The target is a DUF327 domain-containing protein from Clostridia. Its site is largely helical, with a hydrophobic patch bordered by charged side chains.

Target sequence: MEIQRINSNTPVKRDKPSIGEKKSFAQSFSFAKEKKNDEQLKRMLDDIKKKGNRLAITKCYADVKSYKNMIKEYLESVLSYMYDVKKDISFWQTQYFITVDVIDNKLEELTQALLENQGENIDIASTIDEISGLIVDIYK

Starting nanobody: QVQLVESGGGLVQPGGRLRLSCAASGFTSNRYPMQWYRQSPGTERELVAAITSKGGLTDYGDSVKGRFTISRDNAKTTVYLEMNSLKPEDTATYYCSAANEYGEYWGRGTQVTVSS

Structure prediction before any mutation:
């Protein structure tokens, strides 16, 4: 049957046609977060660098929000990875949280600079480079 | 001198909730990134949650993600851990910790017991 256009007067939902519920939990979400391996972390880092380069050009708030979300996911994944691969992470963990705090401060500076009107007075590209350096250092 | 004092622990039934507080004092001018850890007898201490000094970034241990929420009120120099849907496996001593370039500081801990 031409696929379940079953009845002619059934109202149509707004989304892509699907009974939906089954597909959505299998395709769009993961109820168990899969841990990242080293190669996946490198890809996430590459994606963050690409977003940072875009942000340095576009200088728009929506790109800052996306950039921050990608960084947050990466940092969470690195922390989880380090718990998996290291027996004693106490020294690393202390530095990790200090470095994450510096990253958060710089992300806030970036956000404020892009919300201010005028001046391109802040060096957005330099701030992004600093964040990138911190993110690279945190993994090692 | 920096001091961290946890409160809000106690006995609760499975599925219940608690809110822990970590009051900080002795900081001169800076807020610090802060974390909650927990430890059960016979296990290693594990990270529960972390929050940056401005609160812009948070992180959670895998076993508590989605159930616990860390937050802070810098006007009161206090960090909170909202614990929902508690399980017997959450039974532990909970510690708050702060770290900066000068050192690492720990509270004495507060006991959380989840049992039916």

Every structure and binding outcome here is computed, not measured. Numbering runs sequentially along each chain rather than following an antibody scheme.

The nanobody initially covers target Phe97 with Gln35, Leu47 and Ala50, while its CDR2 loop hydrogen-bonds to target Asp101 and Asp104. Each trial swaps binder residues in the current lead, the best design so far.

## Trial 1: Thr52→Asn, Glu104→Thr

In CDR2, Thr52 rests on target Val100, Asp101 and Asp104, hydrogen-bonding to the last. CDR3's Glu104 grazes target Thr94. Are Thr52→Asn and Glu104→Thr together a help, a hindrance or neither?

A large predicted hindrance. No reliable pose emerges. Asparagine may fit threonine's niche poorly, but neither swap is tested alone.

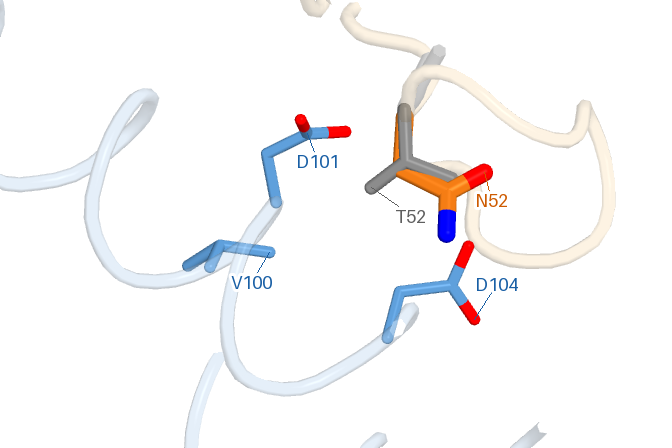
Thr52→Asn on the earlier pose, with the old side chain gray, the new one orange, and target Val100, Asp101 and Asp104 blue. The close-ups each come from a single predicted structure, whose polar contacts are dashed; the text follows the consensus of the predictions, so the two can differ.

## Trial 2: Lys54→Arg

Lys54 in CDR2 lies against target Asn105. What is the binding consequence of Lys54→Arg?

Greatly reduced predicted binding. Arginine forms salt bridges with target Asp104 and Glu108, but the binder shifts, breaking hydrogen bonds from its Tyr37 to target Gln93 and its Gly56 to target Asp104. These losses may outweigh the new bridges.

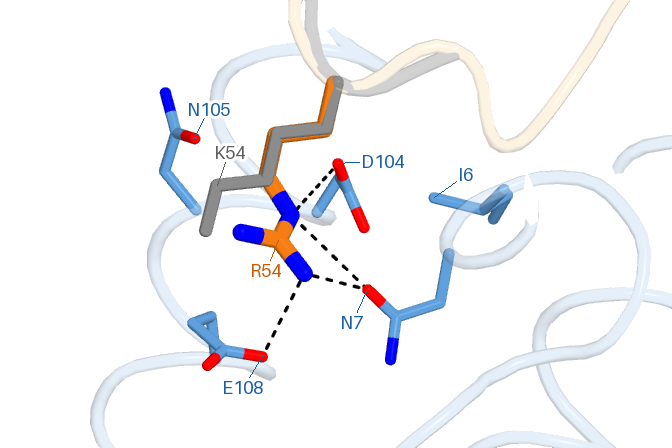
Lys54→Arg in the new pose, with target Asp104, Asn105 and Glu108.

## Trial 3: Lys54→Ile, Gly56→Asp

Within CDR2, Lys54 touches target Asn105, and Gly56's backbone hydrogen-bonds to target Lys68 and Asp104. Lys54→Ile with Gly56→Asp makes a better binder: agree or disagree?

Disagree; it is predicted to bind far worse, with no dependable pose. Target Asp104 may repel the new aspartate, though isoleucine could also contribute.

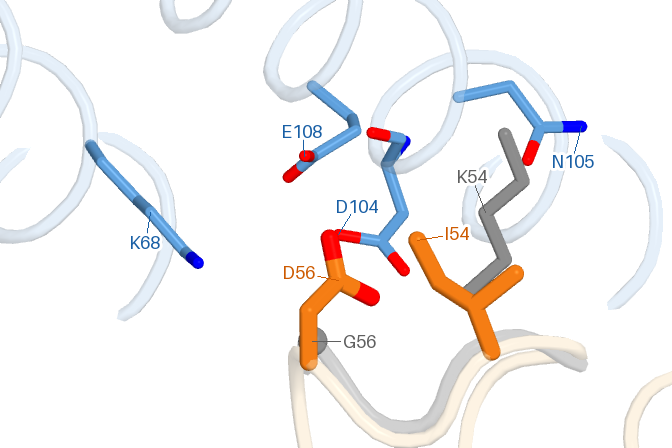
Lys54→Ile and Gly56→Asp on the earlier pose, with target Lys68, Asp104 and Asn105.

## Trial 4: Pro33→His

Pro33 in CDR1 sits against target Asp101. Is Pro33→His a good or bad idea for binding?

A bad idea; predicted binding drops sharply. The binder's placement becomes uncertain, perhaps because histidine is bulkier and lacks proline's backbone rigidity.

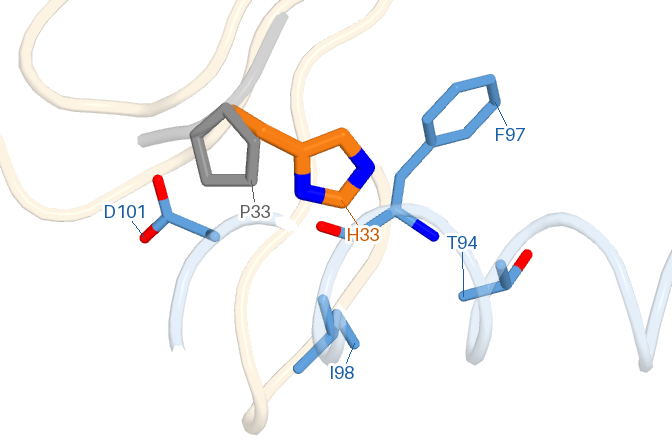
Pro33→His on the earlier pose, with target Phe97 and Asp101.

## Trial 5: Ser53→Tyr

CDR2's Ser53 hydrogen-bonds to target Asp101 through both backbone and side chain. How does Ser53→Tyr affect affinity?

Predicted affinity falls steeply, and no clear pose forms. Tyrosine's hydroxyl probably sits too far out to reproduce serine's double grip.

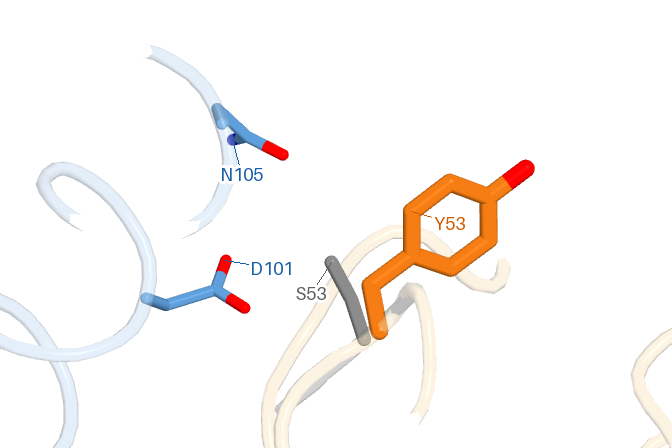
Ser53→Tyr on the earlier pose, with target Asp101 and Asn105.

## Trial 6: Gln35→Leu, Lys54→Thr

Gln35 in CDR1 meets target Phe97, and binder Lys54 meets target Asn105. Would Gln35→Leu with Lys54→Thr bind less well than the current lead?

Yes, far less well in the prediction. Leucine keeps the contact with target Phe97. Threonine hydrogen-bonds to target Asp104, while binder Gly56 loses its bond to that residue. This loss, shared with trial 2, may matter, but either swap could be responsible.

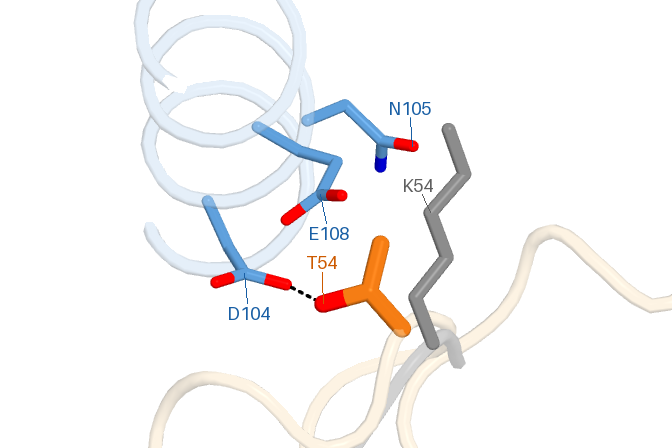
Lys54→Thr with target Asp104, Asn105 and Glu108.

## Trial 7: Lys54→His

The current lead still sets Lys54 against target Asn105. What is your verdict on Lys54→His: help, hindrance or neither?

A major hindrance to predicted binding. There is no trustworthy pose to explain it, though lysine's slender, flexible, charged chain may suit this acidic edge better than a ring.

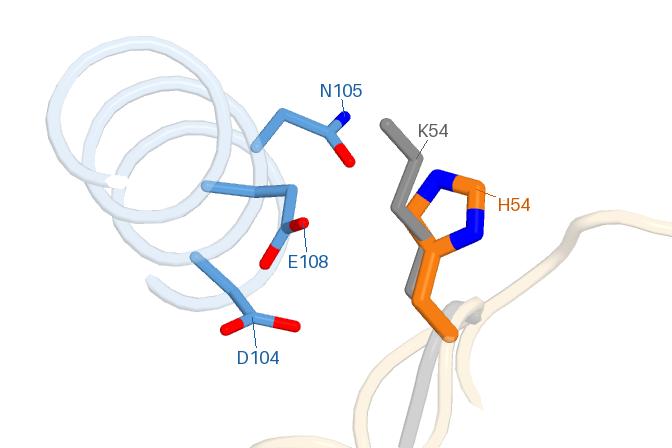
Lys54→His on the earlier pose, with target Asp104, Asn105 and Glu108.

## Trial 8: Leu57→Asn

Leu57 in CDR2 nestles among target Lys72, Val100 and Asp104. What does Leu57→Asn mean for binding?

Much reduced binding is predicted, with no settled placement. A shorter, polar side chain probably cannot replace leucine's hydrophobic packing.

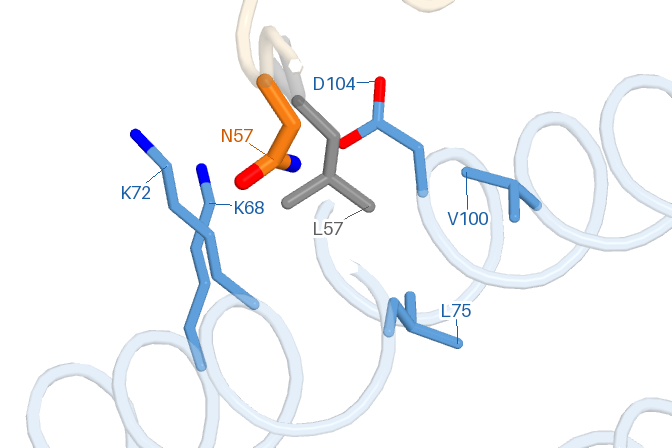
Leu57→Asn on the earlier pose, with target Lys72, Val100 and Asp104.

## Trial 9: Leu57→Val, Asn100→Tyr

Binder Leu57 touches target Lys72, Val100 and Asp104, while CDR3's Asn100 brushes target Ile98. Would you agree that Leu57→Val with Asn100→Tyr beats the current lead?

No; modelled binding is far worse, and the pose is unresolved. Valine may be too short or tyrosine too bulky; the trial cannot separate them.

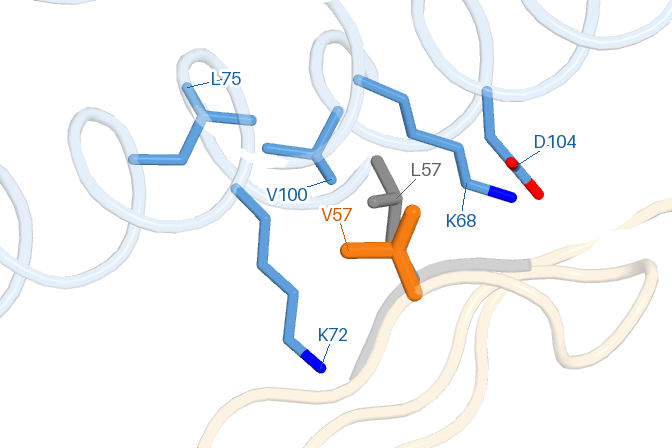
Leu57→Val on the earlier pose, with target Lys72, Val100 and Asp104.

## Trial 10: Pro33→Phe

CDR1's Pro33 leans on target Asp101. Good idea or bad idea: Pro33→Phe?

Bad idea; computed binding falls greatly. No convincing pose appears. The ring may be too large here, even with hydrophobic target residues nearby.

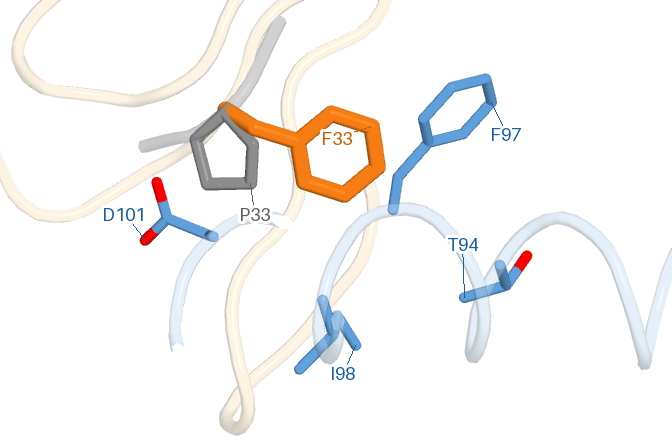
Pro33→Phe on the earlier pose, with target Phe97, Ile98 and Asp101.

## Trial 11: Pro33→Lys

Binder Pro33 contacts the negatively charged target Asp101. What effect does Pro33→Lys have on affinity?

Expected affinity decreases greatly, and the binder cannot be placed reliably. Proline's compact shape apparently matters more than a complementary charge.

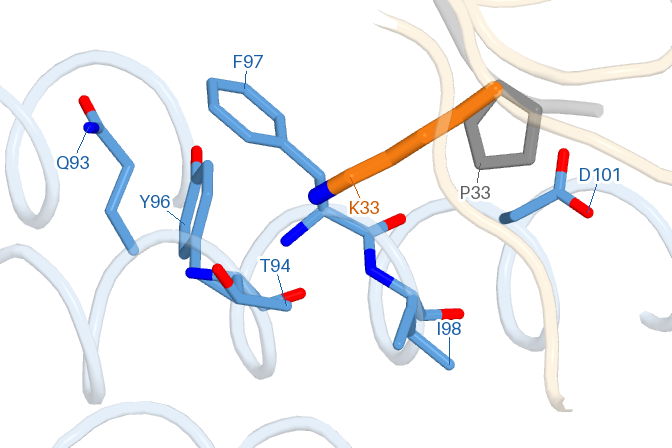
Pro33→Lys on the earlier pose, with target Phe97 and Asp101.

## Trial 12: Gly56→Asp, Ala99→Gly

Binder Gly56 makes backbone hydrogen bonds to target Lys68 and Asp104, and CDR3's Ala99 skims target Thr94 and Ile98. Would Gly56→Asp with Ala99→Gly bind less well than the current lead?

Yes, predicted binding is much weaker, with no clear pose. The swap shared with trial 3 casts suspicion on aspartate, which may strain the loop or repel target Asp104, but it is never isolated.

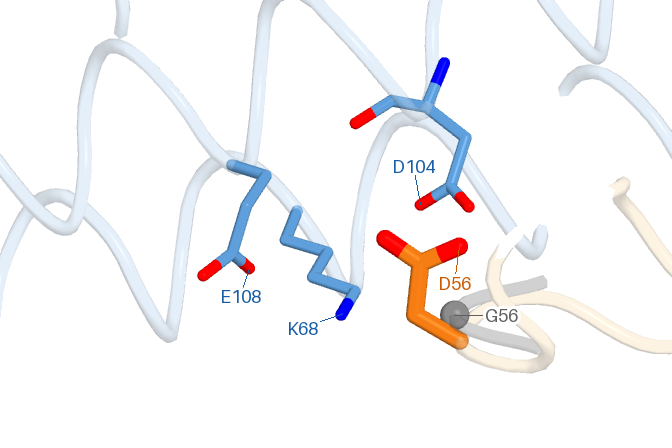
Gly56→Asp on the earlier pose, with target Lys68 and Asp104.

## Trial 13: Ala50→Phe, Gly56→Glu

In CDR2, Ala50 touches target Phe97, and Gly56 bonds to target Lys68 and Asp104. Do Ala50→Phe and Gly56→Glu help, hinder or do neither?

They greatly hinder predicted binding. The binder docks differently, with phenylalanine on target Phe97 and Ile98. Glutamate hydrogen-bonds to target Ser24 but lies near the like-charged target Asp101. Added bulk, repulsion or both may disfavor the original pose.

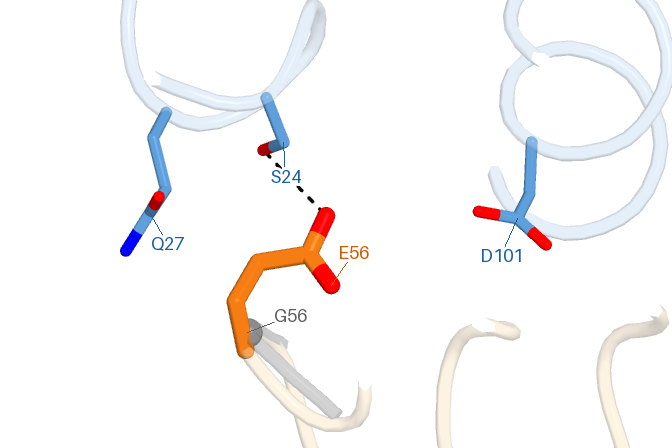
Gly56→Glu in the new pose, with target Ser24, Gln27 and Asp101.

## Trial 14: Asp59→Trp

CDR2's Asp59 hydrogen-bonds to target Tyr96 and lies against target Glu76, another acid. How would you summarise the binding consequence of Asp59→Trp?

Enhanced predicted binding, and this variant becomes the current lead. Tryptophan rests on target Glu76 and Leu79. Relieving repulsion and adding hydrophobic surface probably outweigh the lost hydrogen bond and binder Tyr37's lost packing against target Gln93.

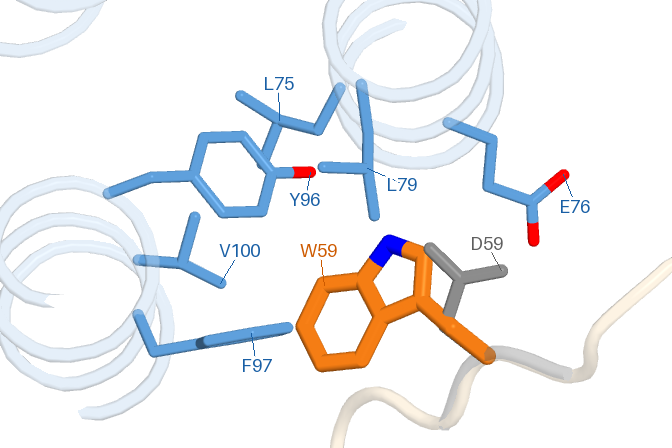
Asp59→Trp in the new pose, with target Glu76, Leu79 and Tyr96.

## Trial 15: Pro33→Met, Asn100→Arg

Binder Pro33 meets target Asp101, and binder Asn100 just reaches target Ile98. Pro33→Met with Asn100→Arg improves on the current lead: agree or disagree?

Disagree; it is predicted to bind worse. In a shifted pose, methionine touches target Phe97 instead, while arginine remains peripheral. Losing proline is the likelier cause, given the single swaps there.

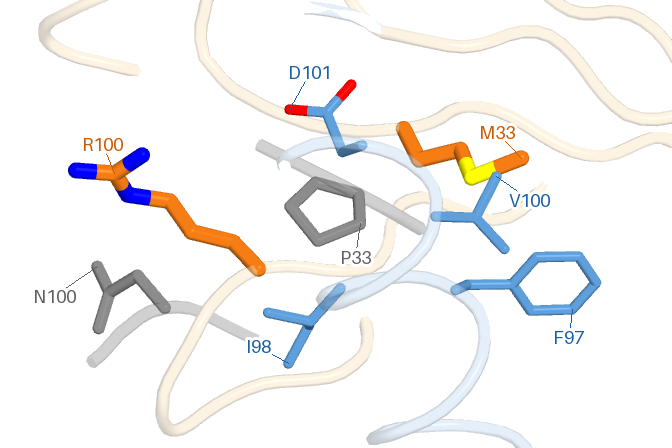
Pro33→Met and Asn100→Arg with target Phe97, Ile98 and Asp101.

## Trial 16: Ala50→Pro, Thr58→Ile

In CDR2, Ala50 sits on target Phe97, and Thr58 grazes target Lys72 and Glu76. Is Ala50→Pro with Thr58→Ile a good or bad idea?

A good idea; predicted affinity rises, and both swaps join the current lead. Proline stays on target Phe97, and isoleucine's backbone hydrogen-bonds to target Lys72. The pose shifts, bringing binder Trp59 against target Lys72 and Leu75. The gain may come from reseating the loop, but neither swap can be credited alone.

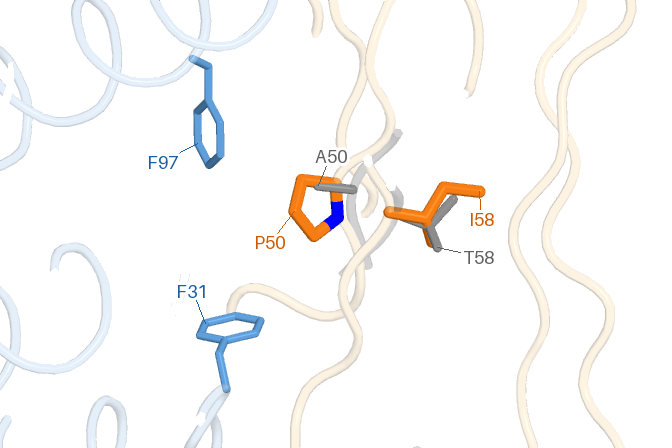
Ala50→Pro and Thr58→Ile in the new pose, with target Phe31 and Phe97.

## Trial 17: Trp59→Asp

Binder Trp59 now contacts target Lys72, Leu75, Glu76 and Val100. Would Trp59→Asp bind less well than the current lead?

Yes, far less well by prediction. The binder takes a different pose, where aspartate has no consistent target contact. This supports the inference that a large, uncharged side chain suits this patch better than an acid.

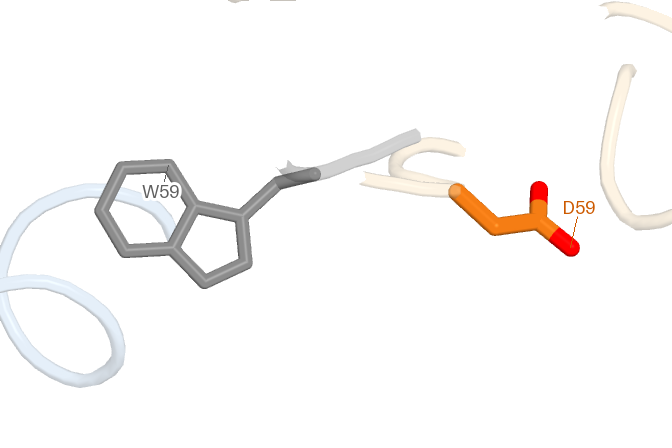
Trp59→Asp in the new pose, with no target residue close enough to draw.

## Trial 18: Thr52→Val, Asn100→Ser

Binder Thr52 touches target Val100 and Asp101 and hydrogen-bonds to target Asp104; binder Asn100 brushes target Ile98. Are Thr52→Val and Asn100→Ser a help, a hindrance or neither?

A large predicted hindrance. Valine keeps the packing but lacks the hydrogen bond, and serine stays marginal. As the binder shifts, its Lys54 leaves target Asn105 and Glu108, and its Gly56 loses the bond to target Asp104. Threonine's hydroxyl may anchor the loop, though the second swap leaves doubt.

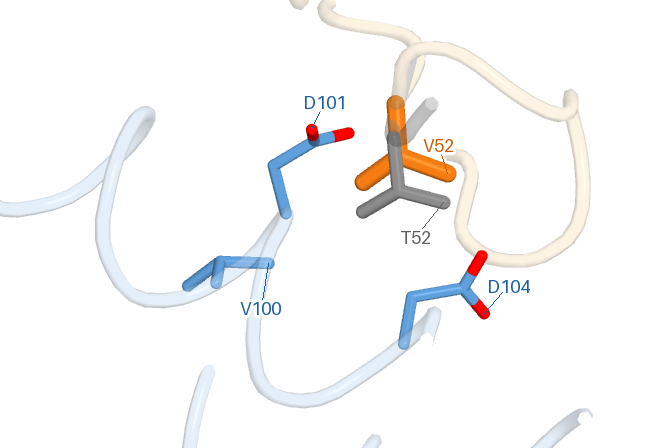
Thr52→Val with target Val100, Asp101 and Asp104.

## What the target wants

The best design comes from trial 16. It carries Ala50→Pro, Thr58→Ile and Asp59→Trp, has a confidently modelled interface, and is predicted to bind far better than the start.

Final sequence: QVQLVESGGGLVQPGGRLRLSCAASGFTSNRYPMQWYRQSPGTERELVAPITSKGGLIWYGDSVKGRFTISRDNAKTTVYLEMNSLKPEDTATYYCSAANEYGEYWGRGTQVTVSS

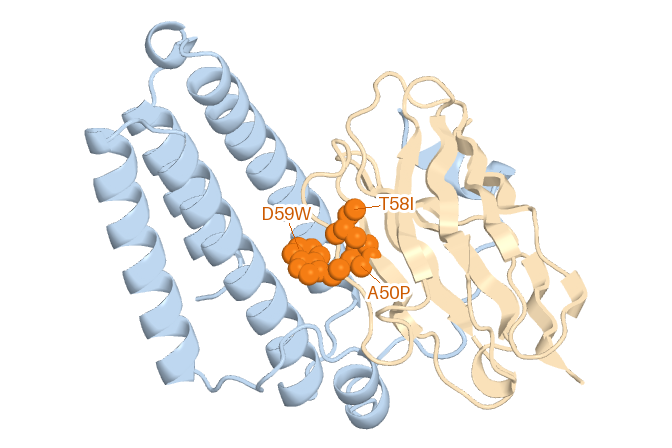
The final complex, with the target pale blue, the binder pale orange and the changed side chains as orange spheres.

The predictions favor an interface carried by CDR2. Facing target Asp101 and Asp104, they favor small hydrogen-bonding residues in the binder: Thr52, Ser53 and Gly56, the last through its backbone. Alongside these, they prefer flexible Lys54 and compact Pro33.

Around target Lys72, Leu75, Glu76 and Val100, they favor hydrophobic bulk from binder Leu57 and Trp59. Binder Pro50, on target Phe97, and binder Ile58 are favored as a pair.

They disfavor larger side chains at binder positions 33 and 53, a short polar one at 57, and acids at 59 and probably 56. Even new salt bridges appear to be a poor trade when they displace existing hydrogen bonds.